# Tracing side-chain changes in a nanobody against a Polaribacter DUF4258 protein

The target was a DUF4258 domain-containing protein from Polaribacter.

Target sequence: MLIKRIGYYLVGLSIGSVAVYFFWQKKDASFDYGMDARTLKTIRIRKRLFSEEAKIAMEKYNIDTLKISTILYTGDVDFGKGNPRQKPCAEYYVTGKKELENVNLIIKRCDSTATIEKVIVD

Starting nanobody sequence: QVQLVESGGGLVQSGDSLRLSCTASGRSIIDFLLGWYRQAPGKRRELVADIPDADNTRYADSVKGRFTISRDNTKDTVYLQMNSLKPEDTAVYYCNALLFESTEEYWGKGTQVTVSS

Predicted structure:
């Protein structure tokens, strides 16, 4: 039956198009996720320090070190808002996710230390 | 070993366009924050453009609107499209790769761009 055969072709084309679309989206997401995850790992493995400004903001907004660690595991890095080329220590802007999406960190990463310089709660 | 090889430089006239390419070998460019620098004779090396992540590009004020940085991860290549070139754009252009896992930087050998009036 010709109509039934045409229907099978259209379904096949639709499935193939959707698969190609999701493949490209997955590739792009993997690239971005990898950059953020690798950067956050370099921060996590360093001795963690807190500036006085950060400690004050953490107490004010009830942001404990567990919440900071959560952001450093699952957060987003905005490389455009930071200064990753800054010497001698790079600077990163990190945003939390989900219940911590209103919490932003400014982090100075040096050779052996990572300092939470600012905690910014929107 | 990470190597960066630039190409596409040359002698052009004011108002012309050039496209620079930088191909990386040894590691995928997804490991790096990529950028283009230039150094004119007697001047300090300056950042022209960088591409810190997939959604962001940054430019020096002197080239904003005329130059466009882009990347092709499948070819391990970063590009600099230079439009409306001026004599003051004359310089050696260097590809730079900053490793996300450290503060290590890698430099290409540079490609000469000369813009005659």
């Amino acid at each position: 039956m010709l109509i039934k055969r045409i229907g099978y072709y259209l379904v096949g084309l639709s499935i193939g198009s959707v698969a190609v679309y999701f493949f490209w989206q997955k590739k792009d997401a993997s690239f971005d996720y990898g950059m953020d995850a690798r950067t956050l790992k370099t921060i996590r493995i360093r001795k963690r320090l807190f500036s006085e400004e950060a400690k004050i903001a953490m107490e004010k907004y009830n942001i404990d070190t567990l919440k900071i660690s959560t952001i450093l595991y699952t957060g987003d890095v905005d490389f455009g808002k930071g200064n990753p080329r800054q010497k001698p220590c790079a600077e990163y802007y990190v945003t939390g996710k989900k219940e911590l999406e209103n919490v932003n960190l400014i982090i100075k990463r040096c050779d052996s230390t990572a300092t939470i310089e600012k905690v910014i709660v929107d | 070993q990470v190597q960066l090889v630039e190409s596409g430089g040359g002698l052009v006239q004011s108002g012309d366009s050039l496209r620079l390419s930088c191909t990386a070998s040894g590691r995928s460019i997804i490991d790096f924050l990529l950028g283009w620098y230039r150094q004119a004779p007697g001047k300090r090396r300056e950042l022209v453009a960088d591409i810190p992540d997939a959604d962001n590009t940054r430019y020096a004020d002197s080239v904003k609107g005329r130059f466009t940085i882009s990347r092709d991860n499948t070819k391990d290549t970063v590009y600099l499209q230079m439009n409306s070139l001026k004599p003051e754009d004359t310089a050696v252009y260097y590809c730079n790769a900053l490793l996300f896992e450290s503060t290590e930087e890698y430099w290409g050998k540079g490609t000469q761009v000369t813009v005659s009036s």

All structures and outcomes described here were computed rather than measured, so they remain plausible but untested predictions.

## Variant 1: L33P

Binder L33, in CDR1, became proline. Its contacts were unknown, because the starting nanobody could not be placed reliably on the target. The change was predicted to be deleterious and was dropped. Proline removes a backbone NH and restricts the chain, which may have disturbed the loop.

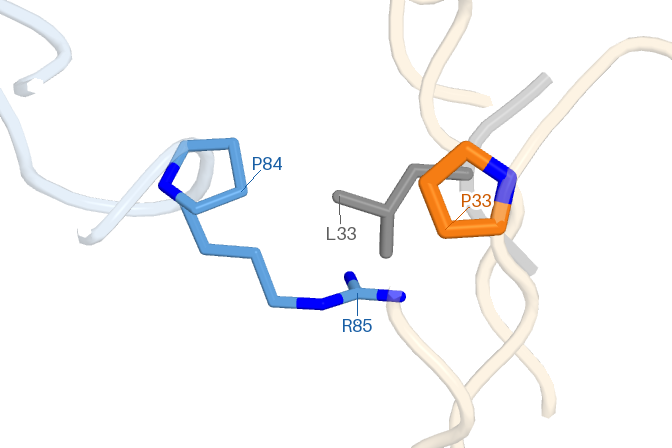
L33P with target P84 and R85, showing the old side chain in gray, the new one in orange and target residues in blue. Here and below, any dashes link polar atoms that lie close in one sampled model; the description keeps to bonds found in a majority of the models.

## Variant 2: N96F

Phenylalanine replaced binder N96, a CDR3 residue with no assignable partner. Predicted affinity fell, and asparagine stayed. The variant's placement was also uncertain, so no contact could account for the loss.

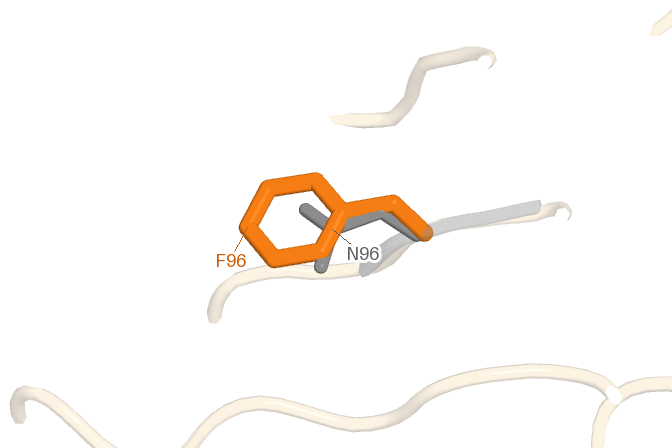
N96F, with the old binder laid onto the new pose and no target residue near enough to draw.

## Variant 3: F100L

Further along CDR3, binder F100, its contacts likewise undefined, became leucine. This was predicted to be neutral and was not kept. Exchanging the ring for a smaller hydrophobic group left the binding mode unresolved.

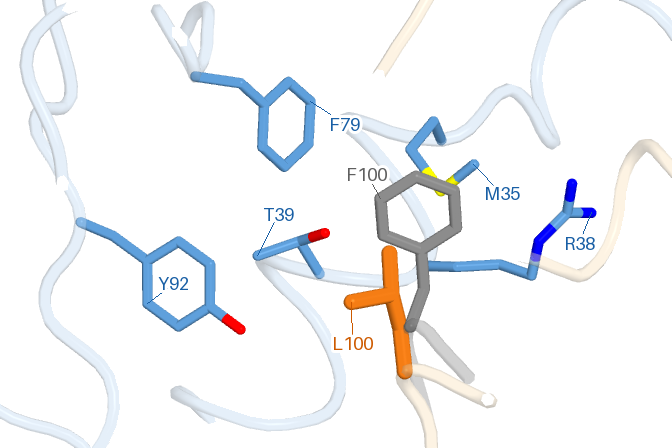
F100L with target M35, R38, T39, F79 and Y92.

## Variant 4: G35K

Lysine took the place of binder G35 in CDR1, which had no established contact. The variant came out behind in the prediction and was discarded. It had no dependable pose either, though a long, charged side chain may simply have been hard to fit at a glycine site.

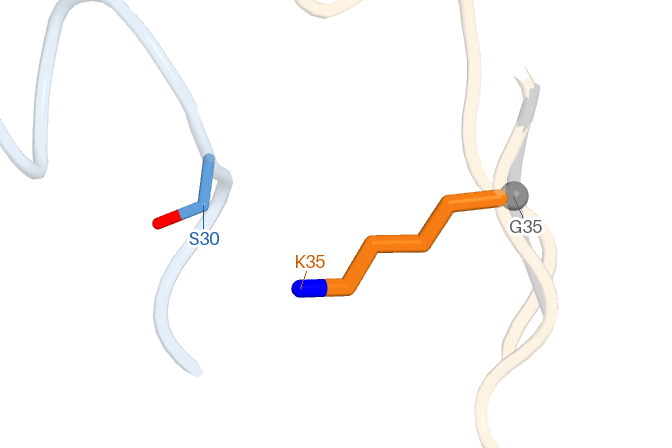
G35K with target S30, the old binder laid onto the new pose.

## Variant 5: D53Y and N96S

Binder D53 in CDR2 became tyrosine while N96 in CDR3 became serine; neither had known partners. Predicted binding was about the same, and the parent sequence stood. The orientation remained doubtful, and the changes could have been individually neutral or have offset each other.

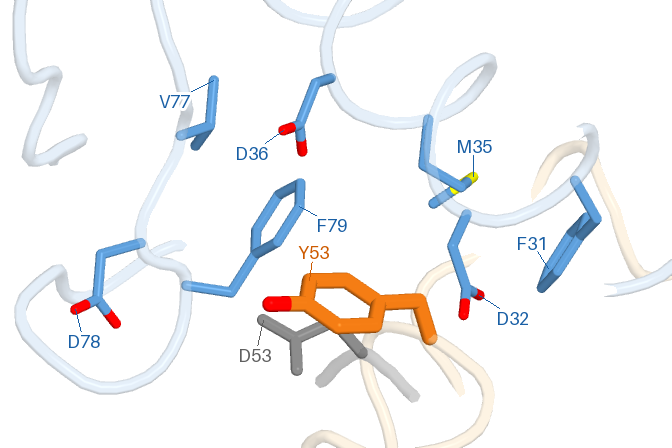
D53Y with target F31, D32, M35, D36, V77, D78 and F79.

## Variant 6: L34Y

Tyrosine was substituted for binder L34, another CDR1 residue whose contacts could not be assigned. The result was a predicted loss, so leucine remained. No trustworthy complex emerged. This side chain usually points into the nanobody core, where tyrosine may have been too bulky.

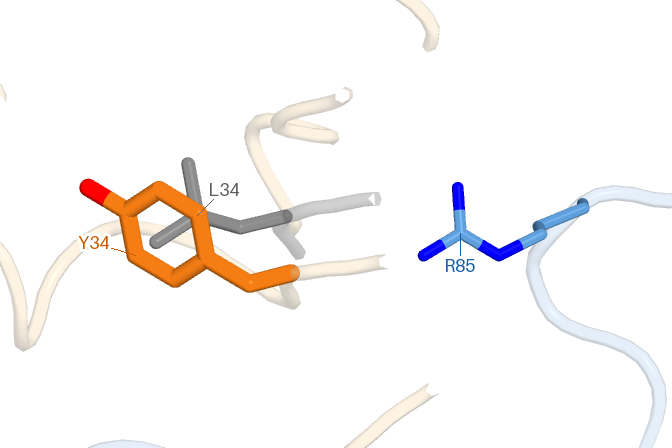
L34Y with target R85.

## Variant 7: N96L

Binder N96, still without a defined partner, became leucine. The variant was predicted to bind more weakly and was set aside. Its pose was unreliable, but the losses with leucine and phenylalanine, beside the neutral pair containing serine, suggested a preference for a small polar residue.

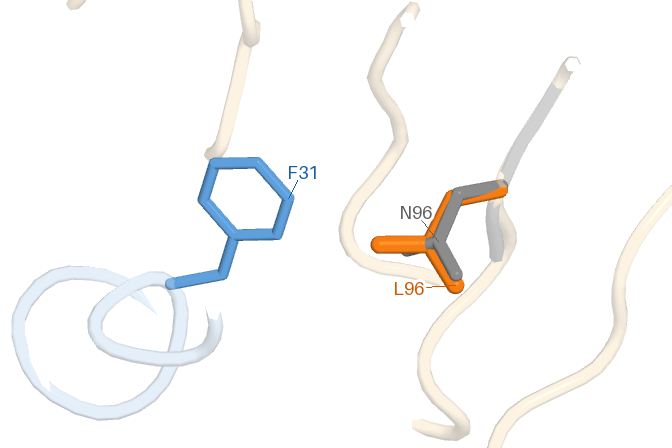
N96L with target F31, the old binder superposed on the new pose.

## Variant 8: N56D and R58K

In CDR2, binder N56 became aspartate and R58 became lysine, neither having had assignable contacts. Together they gave a predicted gain, and this variant became the parent sequence.

The nanobody now adopted a well-defined pose. Its D56 hydrogen-bonded to the backbone of target F79 and G80 and rested against F79, although it also lay near the like charge of target D78. Binder K58 lay against target G80 and hydrogen-bonded to the backbone of G82. Glycine leaves a loop's main chain accessible, and engaging it probably helped settle the orientation. Neither change could be credited alone.

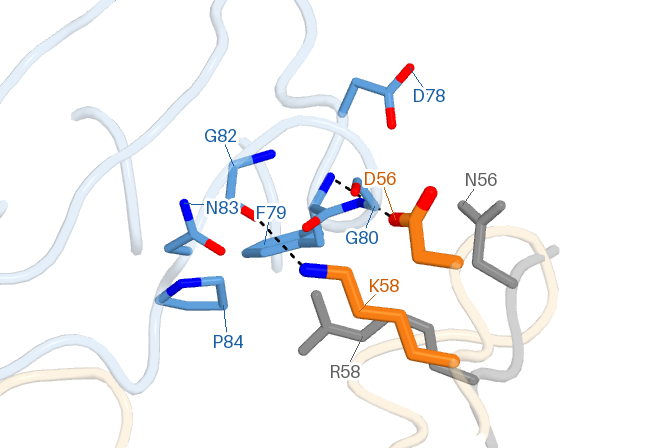
N56D and R58K with target D78, F79, G80, G82, N83 and P84.

## Variant 9: L33D

Aspartate replaced binder L33, which had packed against target P84 while its backbone hydrogen-bonded to target R85. Predicted affinity fell sharply, and the change was rejected. The defined pose was lost altogether, probably because a charge is costly to bury against a nonpolar proline ring.

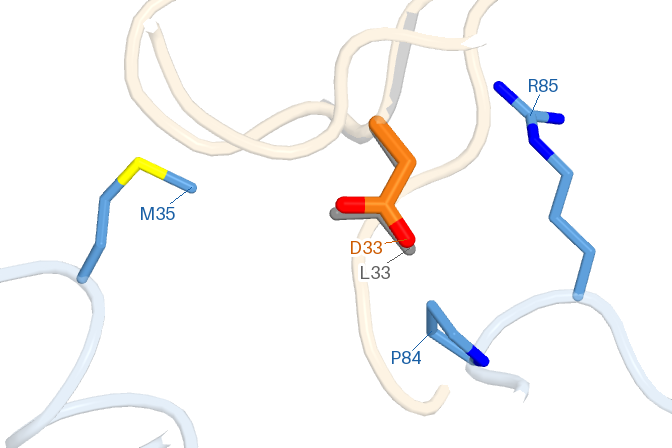
L33D with target M35, P84 and R85, the variant laid onto the earlier design's pose.

## Variant 10: L34M

Binder L34, which reached target R85 only through a backbone hydrogen bond, became methionine. The prediction was essentially unchanged, and leucine was retained. The bond persisted, as expected for a main-chain contact. Flexible methionine presumably fitted where tyrosine had not.

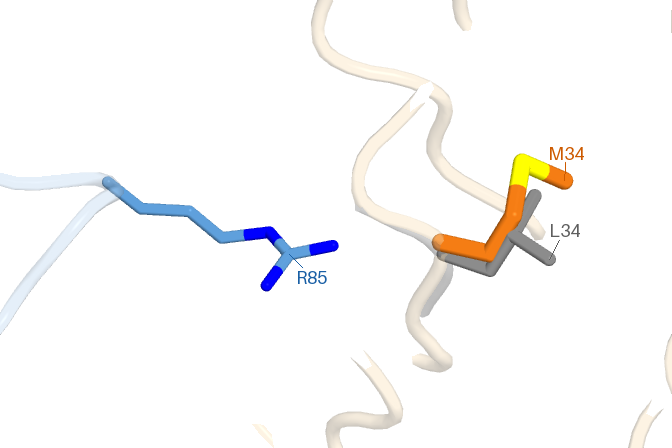
L34M with target R85.

## Variant 11: D50A and D56F

In CDR2, binder D50 became alanine and D56 became phenylalanine. D50 had lain against target R85 in a salt bridge, and D56 had held the backbone of target F79 and G80. A large predicted loss followed, and neither change was kept.

The complex could no longer be modelled with confidence. Neither new side chain could supply those polar interactions, a likely cause, although their shares of the loss could not be separated.

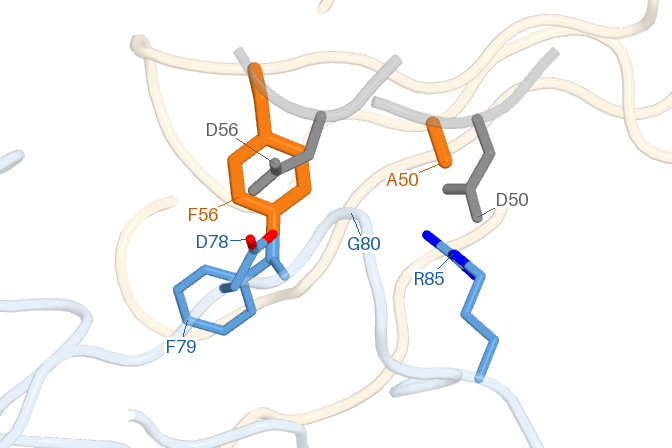
D50A and D56F with target D78, F79, G80 and R85.

## Variant 12: D53V

Valine replaced binder D53, which had touched target F79 and sat near the like-charged target D36. The variant came out level in the prediction and was not adopted. V53 kept the F79 contact, reached target M35 and removed the apparent repulsion. These contacts looked favorable and did not explain the absence of a gain.

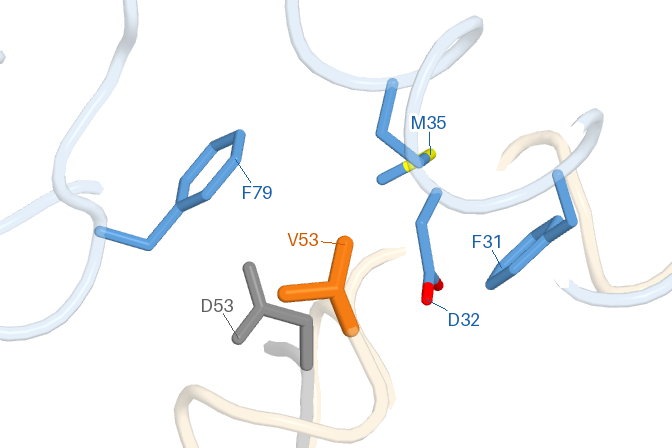
D53V with target F31, D32, M35 and F79.

## Variant 13: F100P

Binder F100 in CDR3 became proline. It had leaned on target R38, with its backbone hydrogen-bonded to target R109. Predicted affinity rose substantially, and the change entered the parent sequence.

P100 nestled against target M35 and F79, and its backbone bonded to target Y92 as well as R109. Binder L33 also gained contact with M35 and F79, and the backbone of binder D31 bonded to target R38, while binder N73 left target F31. Proline probably shaped CDR3 so that it and CDR1 both seated on the hydrophobic patch. Leucine, neutral here in an earlier background, would have imposed no such restraint.

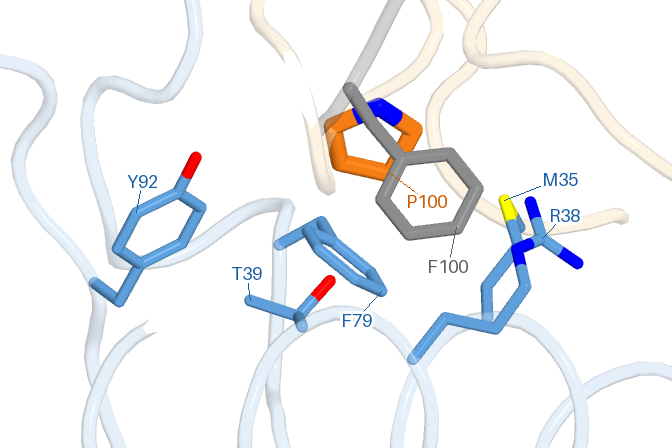
F100P with target M35, R38, T39, F79 and Y92.

## Variant 14: I30Y and D31S

In CDR1, binder I30 became tyrosine and D31 became serine. I30 had contacted target F31, and D31 had formed a salt bridge and a backbone hydrogen bond with target R38. The pair was predicted to be deleterious and was dropped.

Y30 only grazed target M35, while S31 preserved the backbone bond without the salt bridge. Lost packing, lost charge pairing or both could have been responsible.

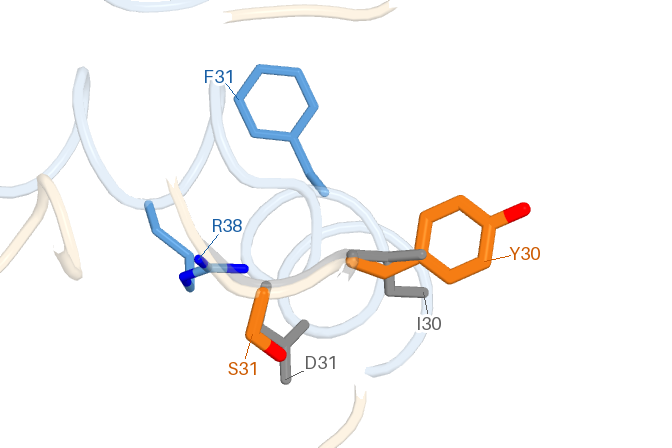
I30Y and D31S with target F31 and R38.

## Variant 15: D31H and L33Y

Histidine replaced binder D31, the partner of target R38, and tyrosine replaced binder L33, which had sat against target M35, F79 and P84. The variant came out far behind in the prediction, leaving the parent sequence in place.

H31 touched and hydrogen-bonded to R38 but made no salt bridge. Y33 kept leucine's contacts and added a hydrogen bond to target T39. Elsewhere, binder E105 paired with target R85, and binder P52 lost contact with target G80. The missing charge or crowding by tyrosine may have outweighed the additions.

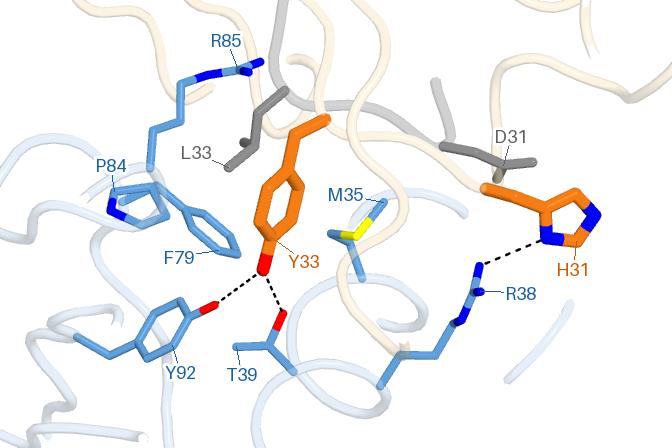
D31H and L33Y with target M35, R38, T39, F79, P84, R85 and Y92.

## Variant 16: A54K

Binder A54, a CDR2 residue with no persistent target contact, became lysine. Weaker binding was predicted, so alanine stayed. K54 formed a salt bridge with target D76, binder E105 formed another with target R85, and binder R71 met target F31. The contacts did not explain the loss, though exposed salt bridges often contribute little.

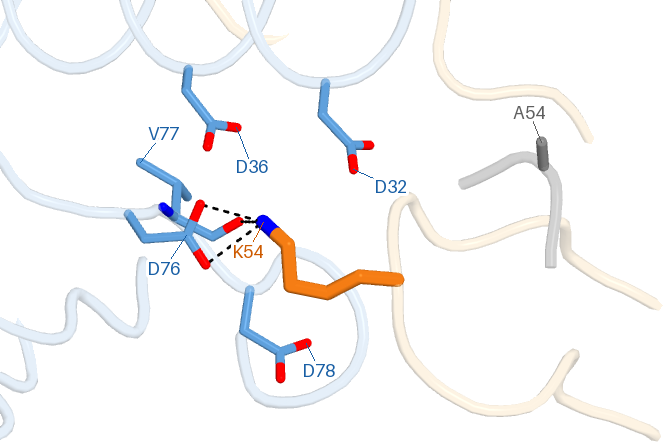
A54K with target D32, D36, D76, V77 and D78, the old binder laid onto the new pose.

## Variant 17: D50N

Asparagine replaced binder D50, which had been salt-bridged to target R85. This variant was predicted to bind much more weakly and was discarded.

N50 made only marginal contact with R85, and binder K58 let go of target G80 and G82. A backbone hydrogen bond from binder E101 to target R109 and a salt bridge from binder E105 to R85 did not compensate. Since asparagine is nearly the size of aspartate, this was the clearest indication that the charge at position 50 mattered.

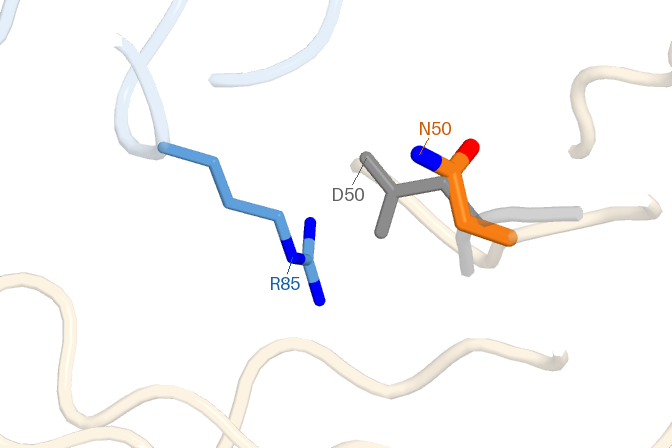
D50N with target R85.

## Variant 18: D50T and L99T

Binder D50 and L99 both became threonine. D50 had paired with target R85, whereas L99 in CDR3 had only brushed target R38. The predicted loss was large, and both changes were rejected.

T50 scarcely reached R85, and T99 had no lasting contact. Binder D31 lost its salt bridge to R38, and P100 its backbone bond to target R109. Binder E101 gained contacts with target T42 and R109, as did binder S102 with the backbone of target P84. Given D50N, the missing carboxylate was probably enough to explain the result, though L99T may have contributed.

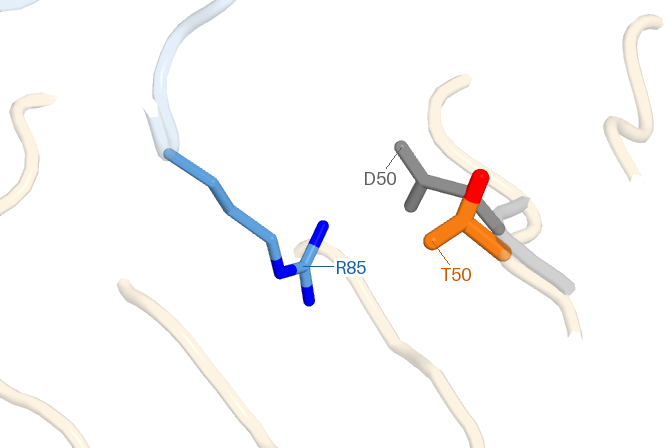
D50T with target R85.

## Variant 19: T103D

Aspartate replaced binder T103 in CDR3, which had made glancing contact with target R109. The change was predicted to be beneficial and was kept.

D103 formed a salt bridge with R109. Binder E105 also paired with target R85, while binder L98 lost contact with target P84. Placing a carboxylate beside R109 was the likelier source of the gain, since the E105 bridge had also appeared in variants that fell behind.

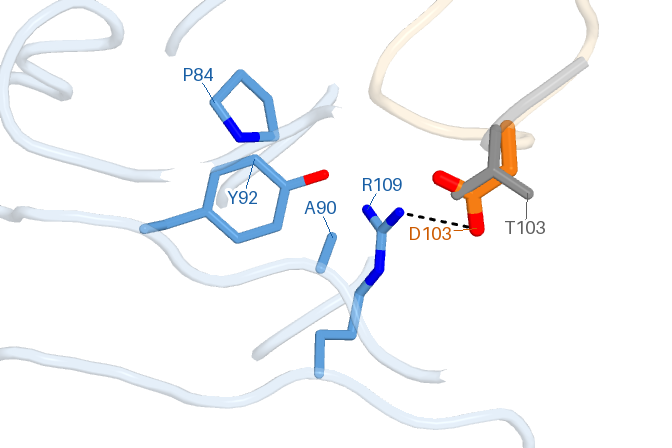
T103D with target P84, A90, Y92 and R109.

## The final design and what the predictions favored

The best design was variant 19, carrying N56D, R58K, F100P and T103D. It had a confidently modelled interface and was predicted to bind far more tightly than the starting nanobody.

Final sequence: QVQLVESGGGLVQSGDSLRLSCTASGRSIIDFLLGWYRQAPGKRRELVADIPDADDTKYADSVKGRFTISRDNTKDTVYLQMNSLKPEDTAVYYCNALLPESDEEYWGKGTQVTVSS

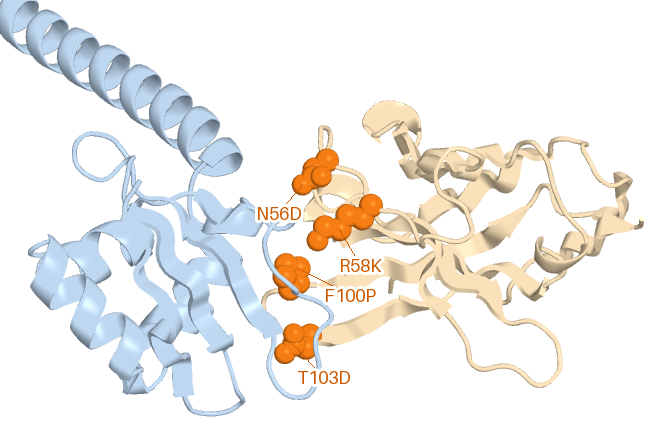
The whole final complex, with the target in pale blue, the binder in pale orange and side chains that differ from the start as orange spheres.

The predictions favored acidic side chains facing the target's arginines. Target R85 paired with binder D50 and E105, hydrogen-bonded to N96 and framework Y37, and lay against L98. Target R38 paired with binder D31 and E101, and target R109 with binder D103. Aspartate at position 50 had the strongest support, as every variant lacking it suffered a large predicted loss.

The nonpolar surface of target M35, F79 and P84 was best served by compact hydrophobic residues: leucine at binder position 33 and proline at 100, with P52 against target F79 and G80. Binder D56 and K58 were favored as a pair beside that target loop. In the final model K58 bonded to the G80 backbone, whereas D56 no longer showed its earlier hydrogen bonds and remained near target D78.

The predictions argued against neutralizing binder D50, placing proline or aspartate at 33, putting large hydrophobic groups at 96, and introducing tyrosine at 34 or lysine at 35 or 54. Replacing D31 also looked unfavorable, though it was tested only alongside other changes. Extra contacts alone were a poor guide: they did not rescue predicted affinity in variants that gave up an established salt bridge to target R38 or R85.